# Side-chain changes in a minibinder against a glutathione S-transferase domain protein

The target was a glutathione S-transferase domain protein.

Target sequence: MNTIVHITTRTDWQAAQRAGEYQHPSLTTDGYIHCSLPTEGQLLMVANAYFAGQPDLVLLVMDRQRLTAPVQDEEFENSGLFFPHVYGSINAAAVLQVLDFLPQADGSFTLPTALSGTHNTAEQEKHPLPRTLVP

Starting binder sequence: MSAKERRRRELRRIYEEALEEVVRIARDRGLSPMELADLALEILRRRGVGSDRTYRIFAAMIALEYREYYRRFRQ

The two are predicted to dock like this:
């Protein structure tokens, strides 16, 4: 329930480990770092939308209770989908696990096995039939 | 109706129309998840009224919805 994820490069994470904190350009452009629930409907959607075919990615698996920056669940562009946003740097201590996150041969991603068992119940309850913006 | 509500309805219509077109075009073609998303993104970009960021998410959503339809319909 408190688990959220962030997609980044291995190189950027290694730099963050040295600094003790992780920063992303979205802090400047948007005011926050984009995160997802570790689910097919959020993580994979974001991965396939923005990261297709990119090698050398990792997932930062985080405990939102350990983040020192505020975390807000905010609606993406009136879509009805709420994503966790971290309003500040990610302190390294909040990162519980770092998973390799490699695309399949066709460039798309699947959930790592480490994450799929943790969210079966939530995924069942939230499997959408046509999800559209509501008035 | 507020401007926000009008925008939300417009985005919903754009999404639904793109999904319908993807279903029509992709039927019986066996497209991969990435091919479906690319098709959806092309369709969405032609509309010219949304941000590219929104259209990339919409395309990924359409590909997921089509895969569920395909699984149910073809299985």
């Amino acid at each position: 329930m408190n688990t959220i994820v962030h997609i980044t490069t291995r190189t950027d994470w290694q730099a963050a480990q040295r600094a003790g904190e992780y920063q992303h350009p979205s802090l400047t452009t948007d005011g926050y770092i984009h995160c997802s629930l570790p689910t097919e409907g959020q993580l994979l959607m974001v991965a396939n939308a923005y990261f297709a075919g990119q090698p050398d990615l990792v997932l930062l698996v985080m405990d939102r209770q350990r983040l020192t920056a505020p975390v807000q669940d905010e609606e993406f562009e009136n879509s009805g989908l709420f994503f966790p946003h971290v309003y500040g740097s990610i302190n390294a201590a909040a990162v519980l696990q770092v998973l390799d996150f490699l695309p399949q041969a066709d460039g798309s991603f699947t959930l790592p096995t480490a994450l799929s068992g943790t969210h079966n119940t939530a995924e069942q309850e939230k499997h959408p039939l046509p999800r559209t913006l509501v008035p | 109706m507020s401007a926000k509500e009008r925008r939300r309805r417009e985005l919903r219509r754009i999404y639904e129309e793109a999904l319908e077109e993807v279903v029509r075009i992709a039927r019986d073609r066996g497209l991969s998840p990435m091919e479906l998303a690319d098709l959806a993104l092309e369709i969405l970009r032609r509309r010219g009224v949304g941000s590219d960021r929104t259209y990339r998410i919409f395309a990924a959503m359409i590909a997921l919805e089509y895969r569920e339809y395909y699984r149910r319909f073809r299985q």

All structures and outcomes described here are predictions from a model, and none was tested by experiment.

## R9Y and E16D

The first candidate carried R9Y and E16D in helix 1 of the binder and scored level with the starting design, which remained the baseline. One change replaced a positive charge with an aromatic ring, and the other shortened an acidic side chain. The model could not place either design reliably on the target, so no contacts could be compared.

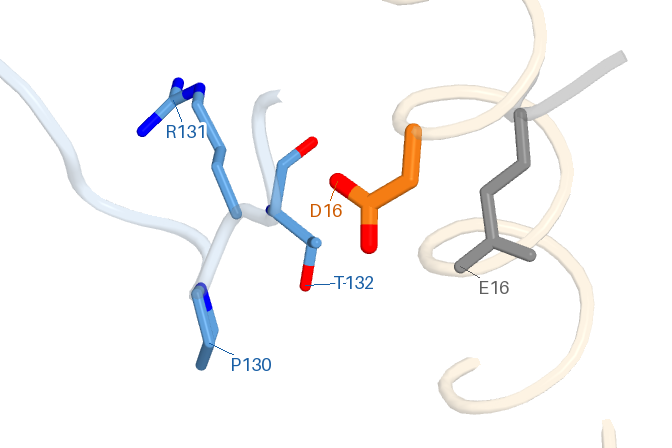
E16D near target P130, R131 and T132, with the old side chain in gray, the new one in orange and target residues in blue. In every panel, a dashed line is a polar contact in that particular model; only those that persist from model to model count as bonds in the text.

## R12Q and R56I

With R12Q in helix 1 and R56I in helix 3, the candidate was less likely to bind, by the model, and was set aside. Both changes removed a positive charge, but without a dependable structure of either complex, the decline could not be traced to a contact.

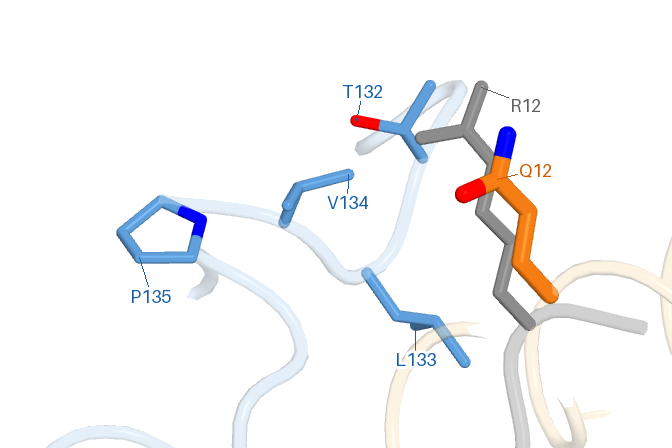
R12Q with target T132, L133, V134 and P135.

## R7E and L64P

Combining R7E in helix 1 with L64P in helix 3 gave a candidate that scored below the baseline. Its position on the target was again uncertain. Proline lacks the backbone amide hydrogen that a helix relies on and may have distorted helix 3, although the charge reversal at position 7 could also have contributed.

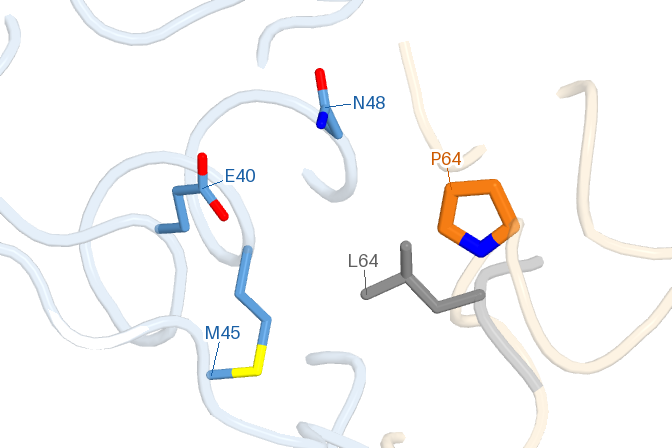
L64P with target E40, M45 and N48.

## I57L and L64W

The helix 3 changes I57L and L64W made the design far more likely to bind, by the model, and it became the baseline. Where the start had no reliable placement, L57 now lay against a hydrophobic patch formed by target M45, V46, Y50, F76 and F83, and W64 rested on target M45.

Leucine branches farther from the backbone than isoleucine and favors helices more, so it may have fitted this patch better. Tryptophan offered a broad ring, a common partner for methionine. Because the changes came together, neither could be credited alone.

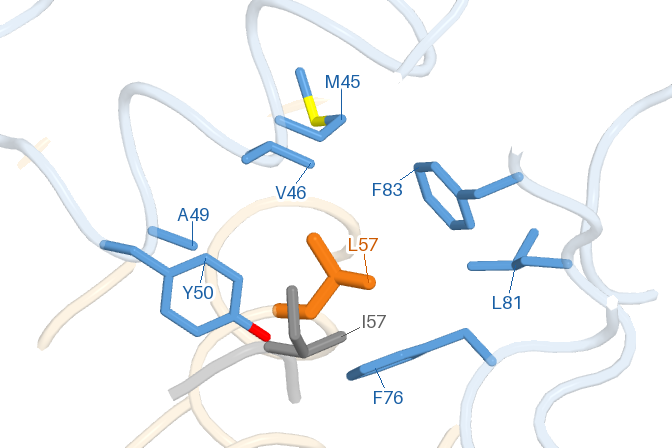
I57L with target M45, V46, A49, Y50, F76, L81 and F83.

## R56W and F73W

A candidate with R56W and F73W, both in helix 3, scored far below the baseline and could no longer be placed with confidence. R56 had donated a hydrogen bond to the backbone of target A49 and leaned on target Y50, whereas F73 had no lasting contact. A rigid, bulky ring at position 56 was therefore a plausible cause, though it was not tested separately.

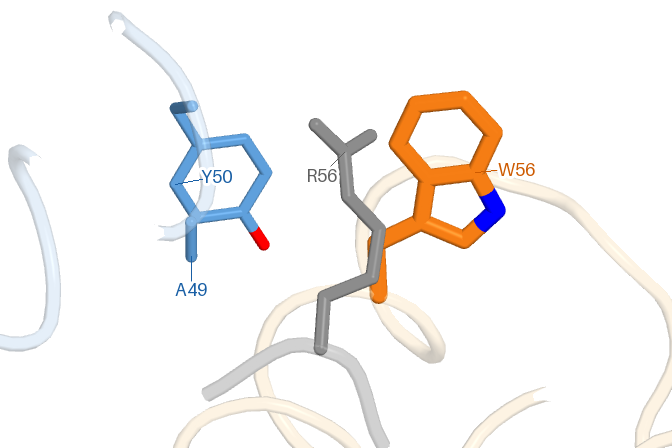
R56W with target A49 and Y50.

## E65F and F73Y

Introducing E65F and F73Y into helix 3 left the design less likely to bind, by the model, and neither was kept. E65 had formed a salt bridge with target R131, while F65 lay against target H127 instead. Position 73 made no consistent contact with either side chain. Binder R12 also lost touch with target P130, and binder F58 with target L129. The new aromatic contact may have been poor compensation for the charge pair and the nearby packing.

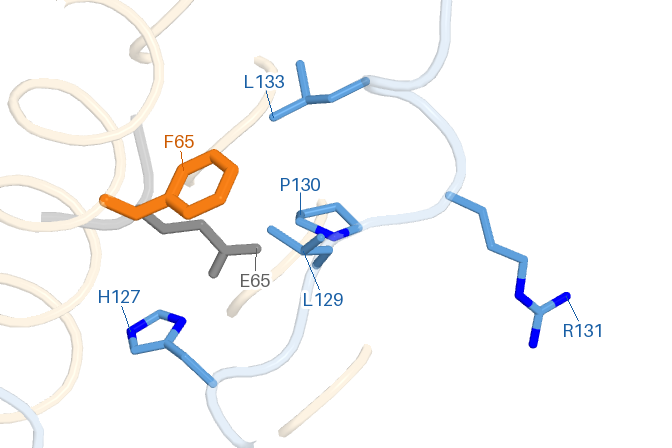
E65F with target H127, L129, P130, R131 and L133.

## R12L and T54V

The candidate bearing R12L in helix 1 and T54V in helix 3 scored above the baseline and replaced it. R12 had rested on target L129 and P130, whereas L12 made no persistent contact. T54 had hydrogen-bonded to target E77, and V54 instead packed against both F76 and E77. Elsewhere, binder R8 reached target G80 and binder M61 reached target P130, while R53 and F58 lost their packing against target Y50 and L129, respectively.

Valine resembles threonine with a methyl in place of the hydroxyl, which may have suited the neighboring aromatic ring. A contribution from R12L could not be excluded.

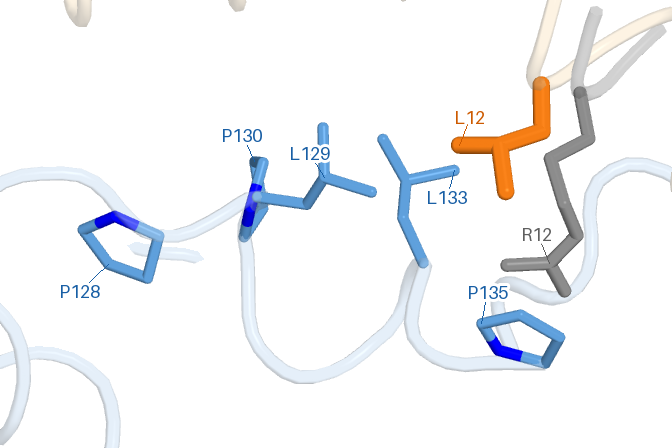
R12L with target P128, L129, P130, L133 and P135.

## R7G and R67M

R7G in helix 1 and R67M in helix 3 together made no appreciable difference, and the baseline stood. R7 had lain against target N78, which glycine only grazed, and position 67 had no regular partner before or after. Binder L11 also lost contact with target N78. A new backbone hydrogen bond from binder K4 to that asparagine, and packing of binder M34 against target S108, may have offset these losses.

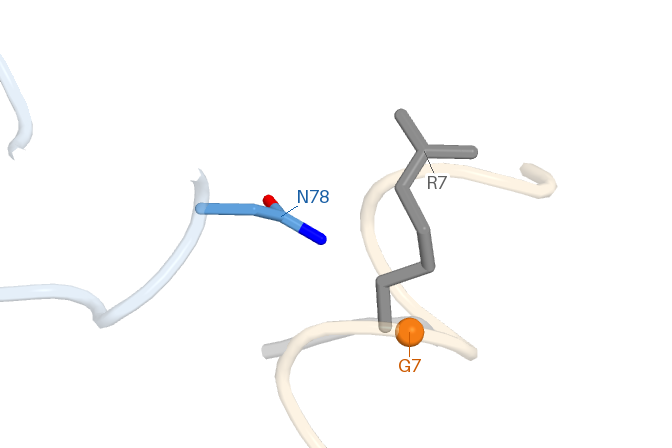
R7G with target N78.

## V54D

The single change V54D in helix 3 made the candidate far less likely to bind, by the model. Valine had sat against target F76 and E77, but with aspartate no reliable complex emerged. A carboxylate here would probably be repelled by E77 and be costly to shield from water beside F76. Valine was retained.

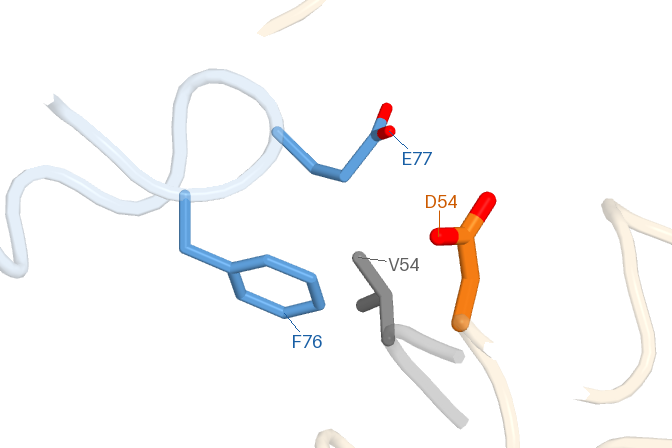
V54D with target F76 and E77.

## P33Y

With P33Y in helix 2, the candidate scored above the baseline and was carried forward. Proline had only brushed target D106. Tyrosine packed against target N48 and S108 and formed a hydrogen bond to N48, while the adjacent binder M34 gained contact with target S108. As the only change, P33Y accounted for the improvement, probably because a long ring with a polar tip could both reach and pair with this polar surface.

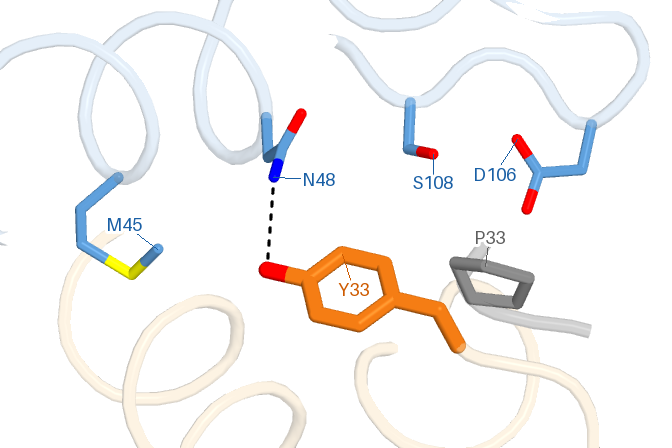
P33Y with target M45, N48, D106 and S108.

## R7Q and Y15G

The helix 1 changes R7Q and Y15G left the design about as likely to bind, by the model, and were not adopted. Q7 hydrogen-bonded to target N78, against which arginine had packed. Y15 had no stable contact, and G15 only skimmed target L129. Binder K4 and R8 gained hydrogen bonds to target N78 as L11 lost contact with it, and binder L12 met target P130. Extra hydrogen bonds to this loop thus brought no net benefit, perhaps because they merely replaced bonds to water or because glycine loosened the helix.

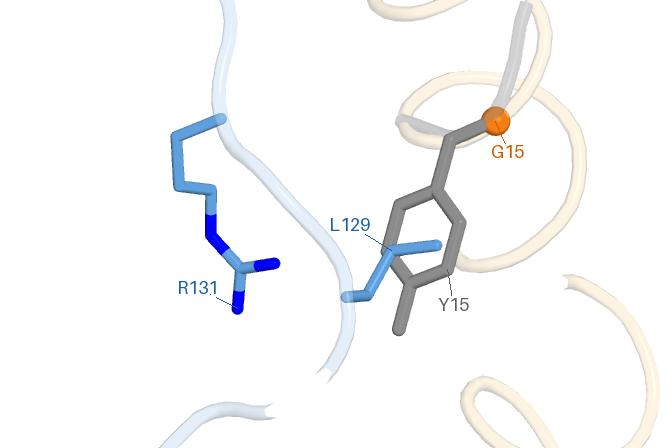
Y15G with target L129 and R131.

## R7H

On its own, R7H in helix 1 scored about even with the baseline, so arginine stayed. Histidine lay against target N78 as arginine had. Binder L11 shifted from target N78 to S79, binder F58 lost contact with S79, and binder M34 reached target A52. Taken with the glycine and glutamine candidates, this suggested that position 7 did not need a positive charge.

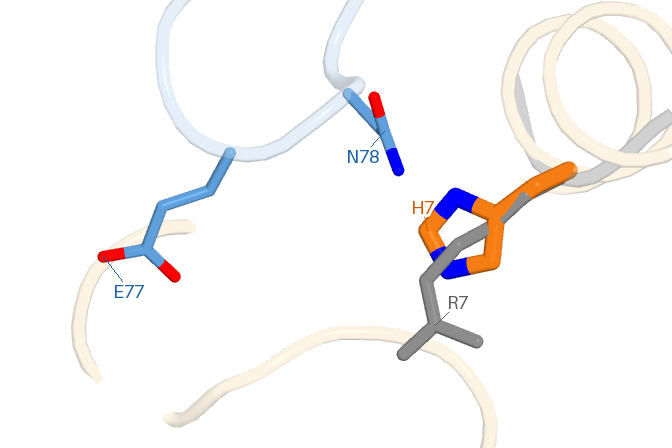
R7H with target E77 and N78.

## V54R

The helix 3 change V54R scored below the baseline and was dropped. Arginine formed a salt bridge with target E77, packed against it and hydrogen-bonded to its backbone, but gave up valine's contact with target F76. The neighboring binder R53 lost its own salt bridge to E77 while gaining packing against target Y50. Binder R7 and F58 also lost contact with target N78 and S79, respectively. The new charge pair appeared to displace an existing one, at a site better served by a compact nonpolar group.

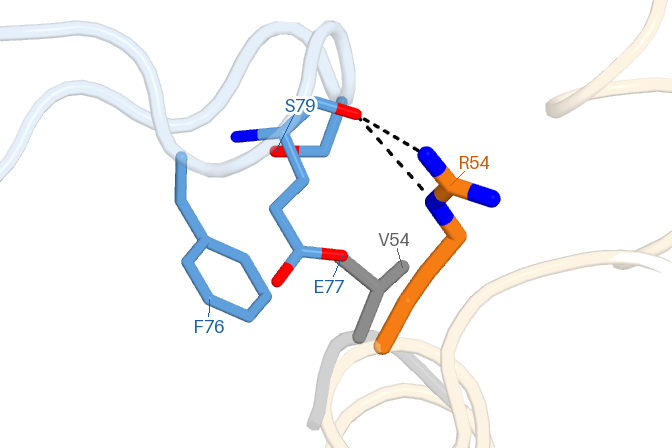
V54R with target F76, E77 and S79.

## R56K and Y69N

Pairing R56K with Y69N in helix 3 left the predicted likelihood of binding essentially unchanged, and the baseline was kept. Lysine preserved the packing against target Y50 but not the hydrogen bond to the backbone of target A49. Position 69 had no sustained contact in either form, and binder M34 gained one with target A52. The hydrogen bond therefore seemed dispensable here, with a long, flexible side chain still lying along the target's ring.

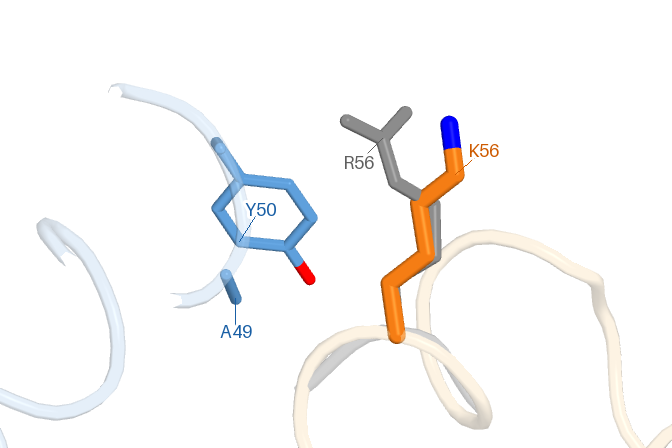
R56K with target A49 and Y50.

## Y33F and Y69N

When Y33F in helix 2 accompanied Y69N in helix 3, the candidate was less likely to bind, by the model, and was not retained. Phenylalanine still packed against target N48 and S108 but lacked the hydroxyl for a hydrogen bond to N48. N69 again had no regular partner. Binder R56 also lost its bond to the target A49 backbone, and binder F58 its contact with target S79. Since Y69N had been tolerated alongside R56K, the missing hydroxyl was the likelier cause, although Y33F was not tried alone.

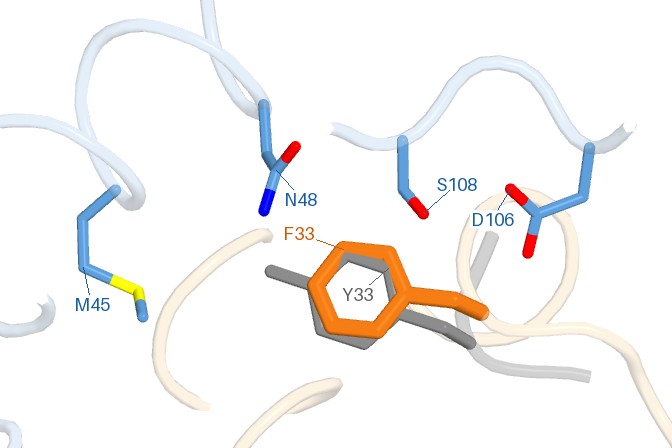
Y33F with target M45, N48, D106 and S108.

## E5M

The candidate with E5M in helix 1 scored on a par with the baseline and did not replace it. Neither glutamate nor methionine engaged the target consistently, which probably explained why removing the charge mattered so little.

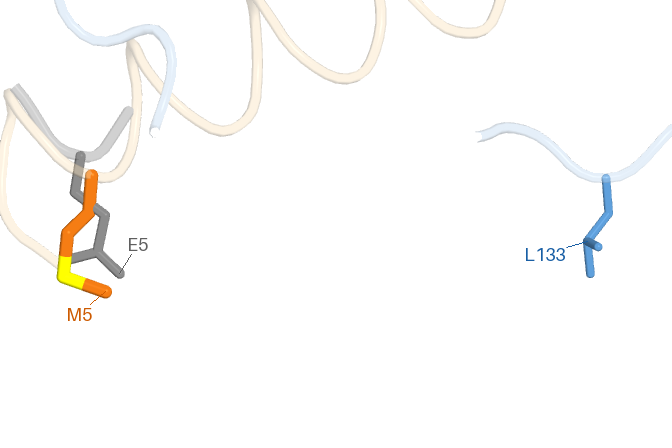
E5M with target L133.

## R12L, P33Y, T54V, I57L and L64W together

The best design overall carried R12L, P33Y, T54V, I57L and L64W. It scored far above the start, and its interface was predicted with confidence.

Final binder sequence: MSAKERRRRELLRIYEEALEEVVRIARDRGLSYMELADLALEILRRRGVGSDRVYRLFAAMIAWEYREYYRRFRQ

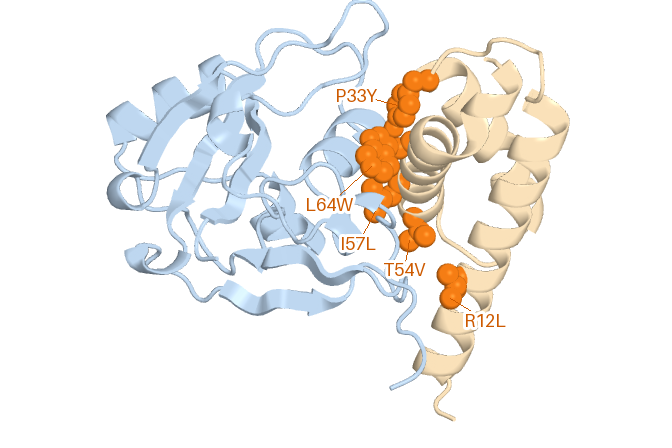
The final complex, with the target in pale blue, the binder in pale orange and side chains that differ from the start as orange spheres.

The predictions favored a binder that presented a nonpolar face of helix 3 to the target. Leucine at position 57 met the patch of target M45, V46, Y50, F76 and F83, a large aromatic at 64 covered target E40 and M45, and a compact valine at 54 lay beside target F76. Binder F58, A60 and M61 extended this face but were never varied.

Around that center, the predictions favored polar partners. Position 33 was best served by a ring able to hydrogen-bond to target N48, and position 56 by arginine or lysine lying along target Y50. Binder R53 formed salt bridges with target D30 and E77, as did binder K4 and R8 with target E75, though their importance was not tested. Positions 5, 7, 15, 67 and 69 appeared more permissive.

The predictions argued most directly against a charge at position 54, especially a negative one. On the weaker evidence of paired changes, they also disfavored tryptophan at 56, proline at 64, removal of the hydroxyl at 33, and an aromatic ring in place of glutamate at 65.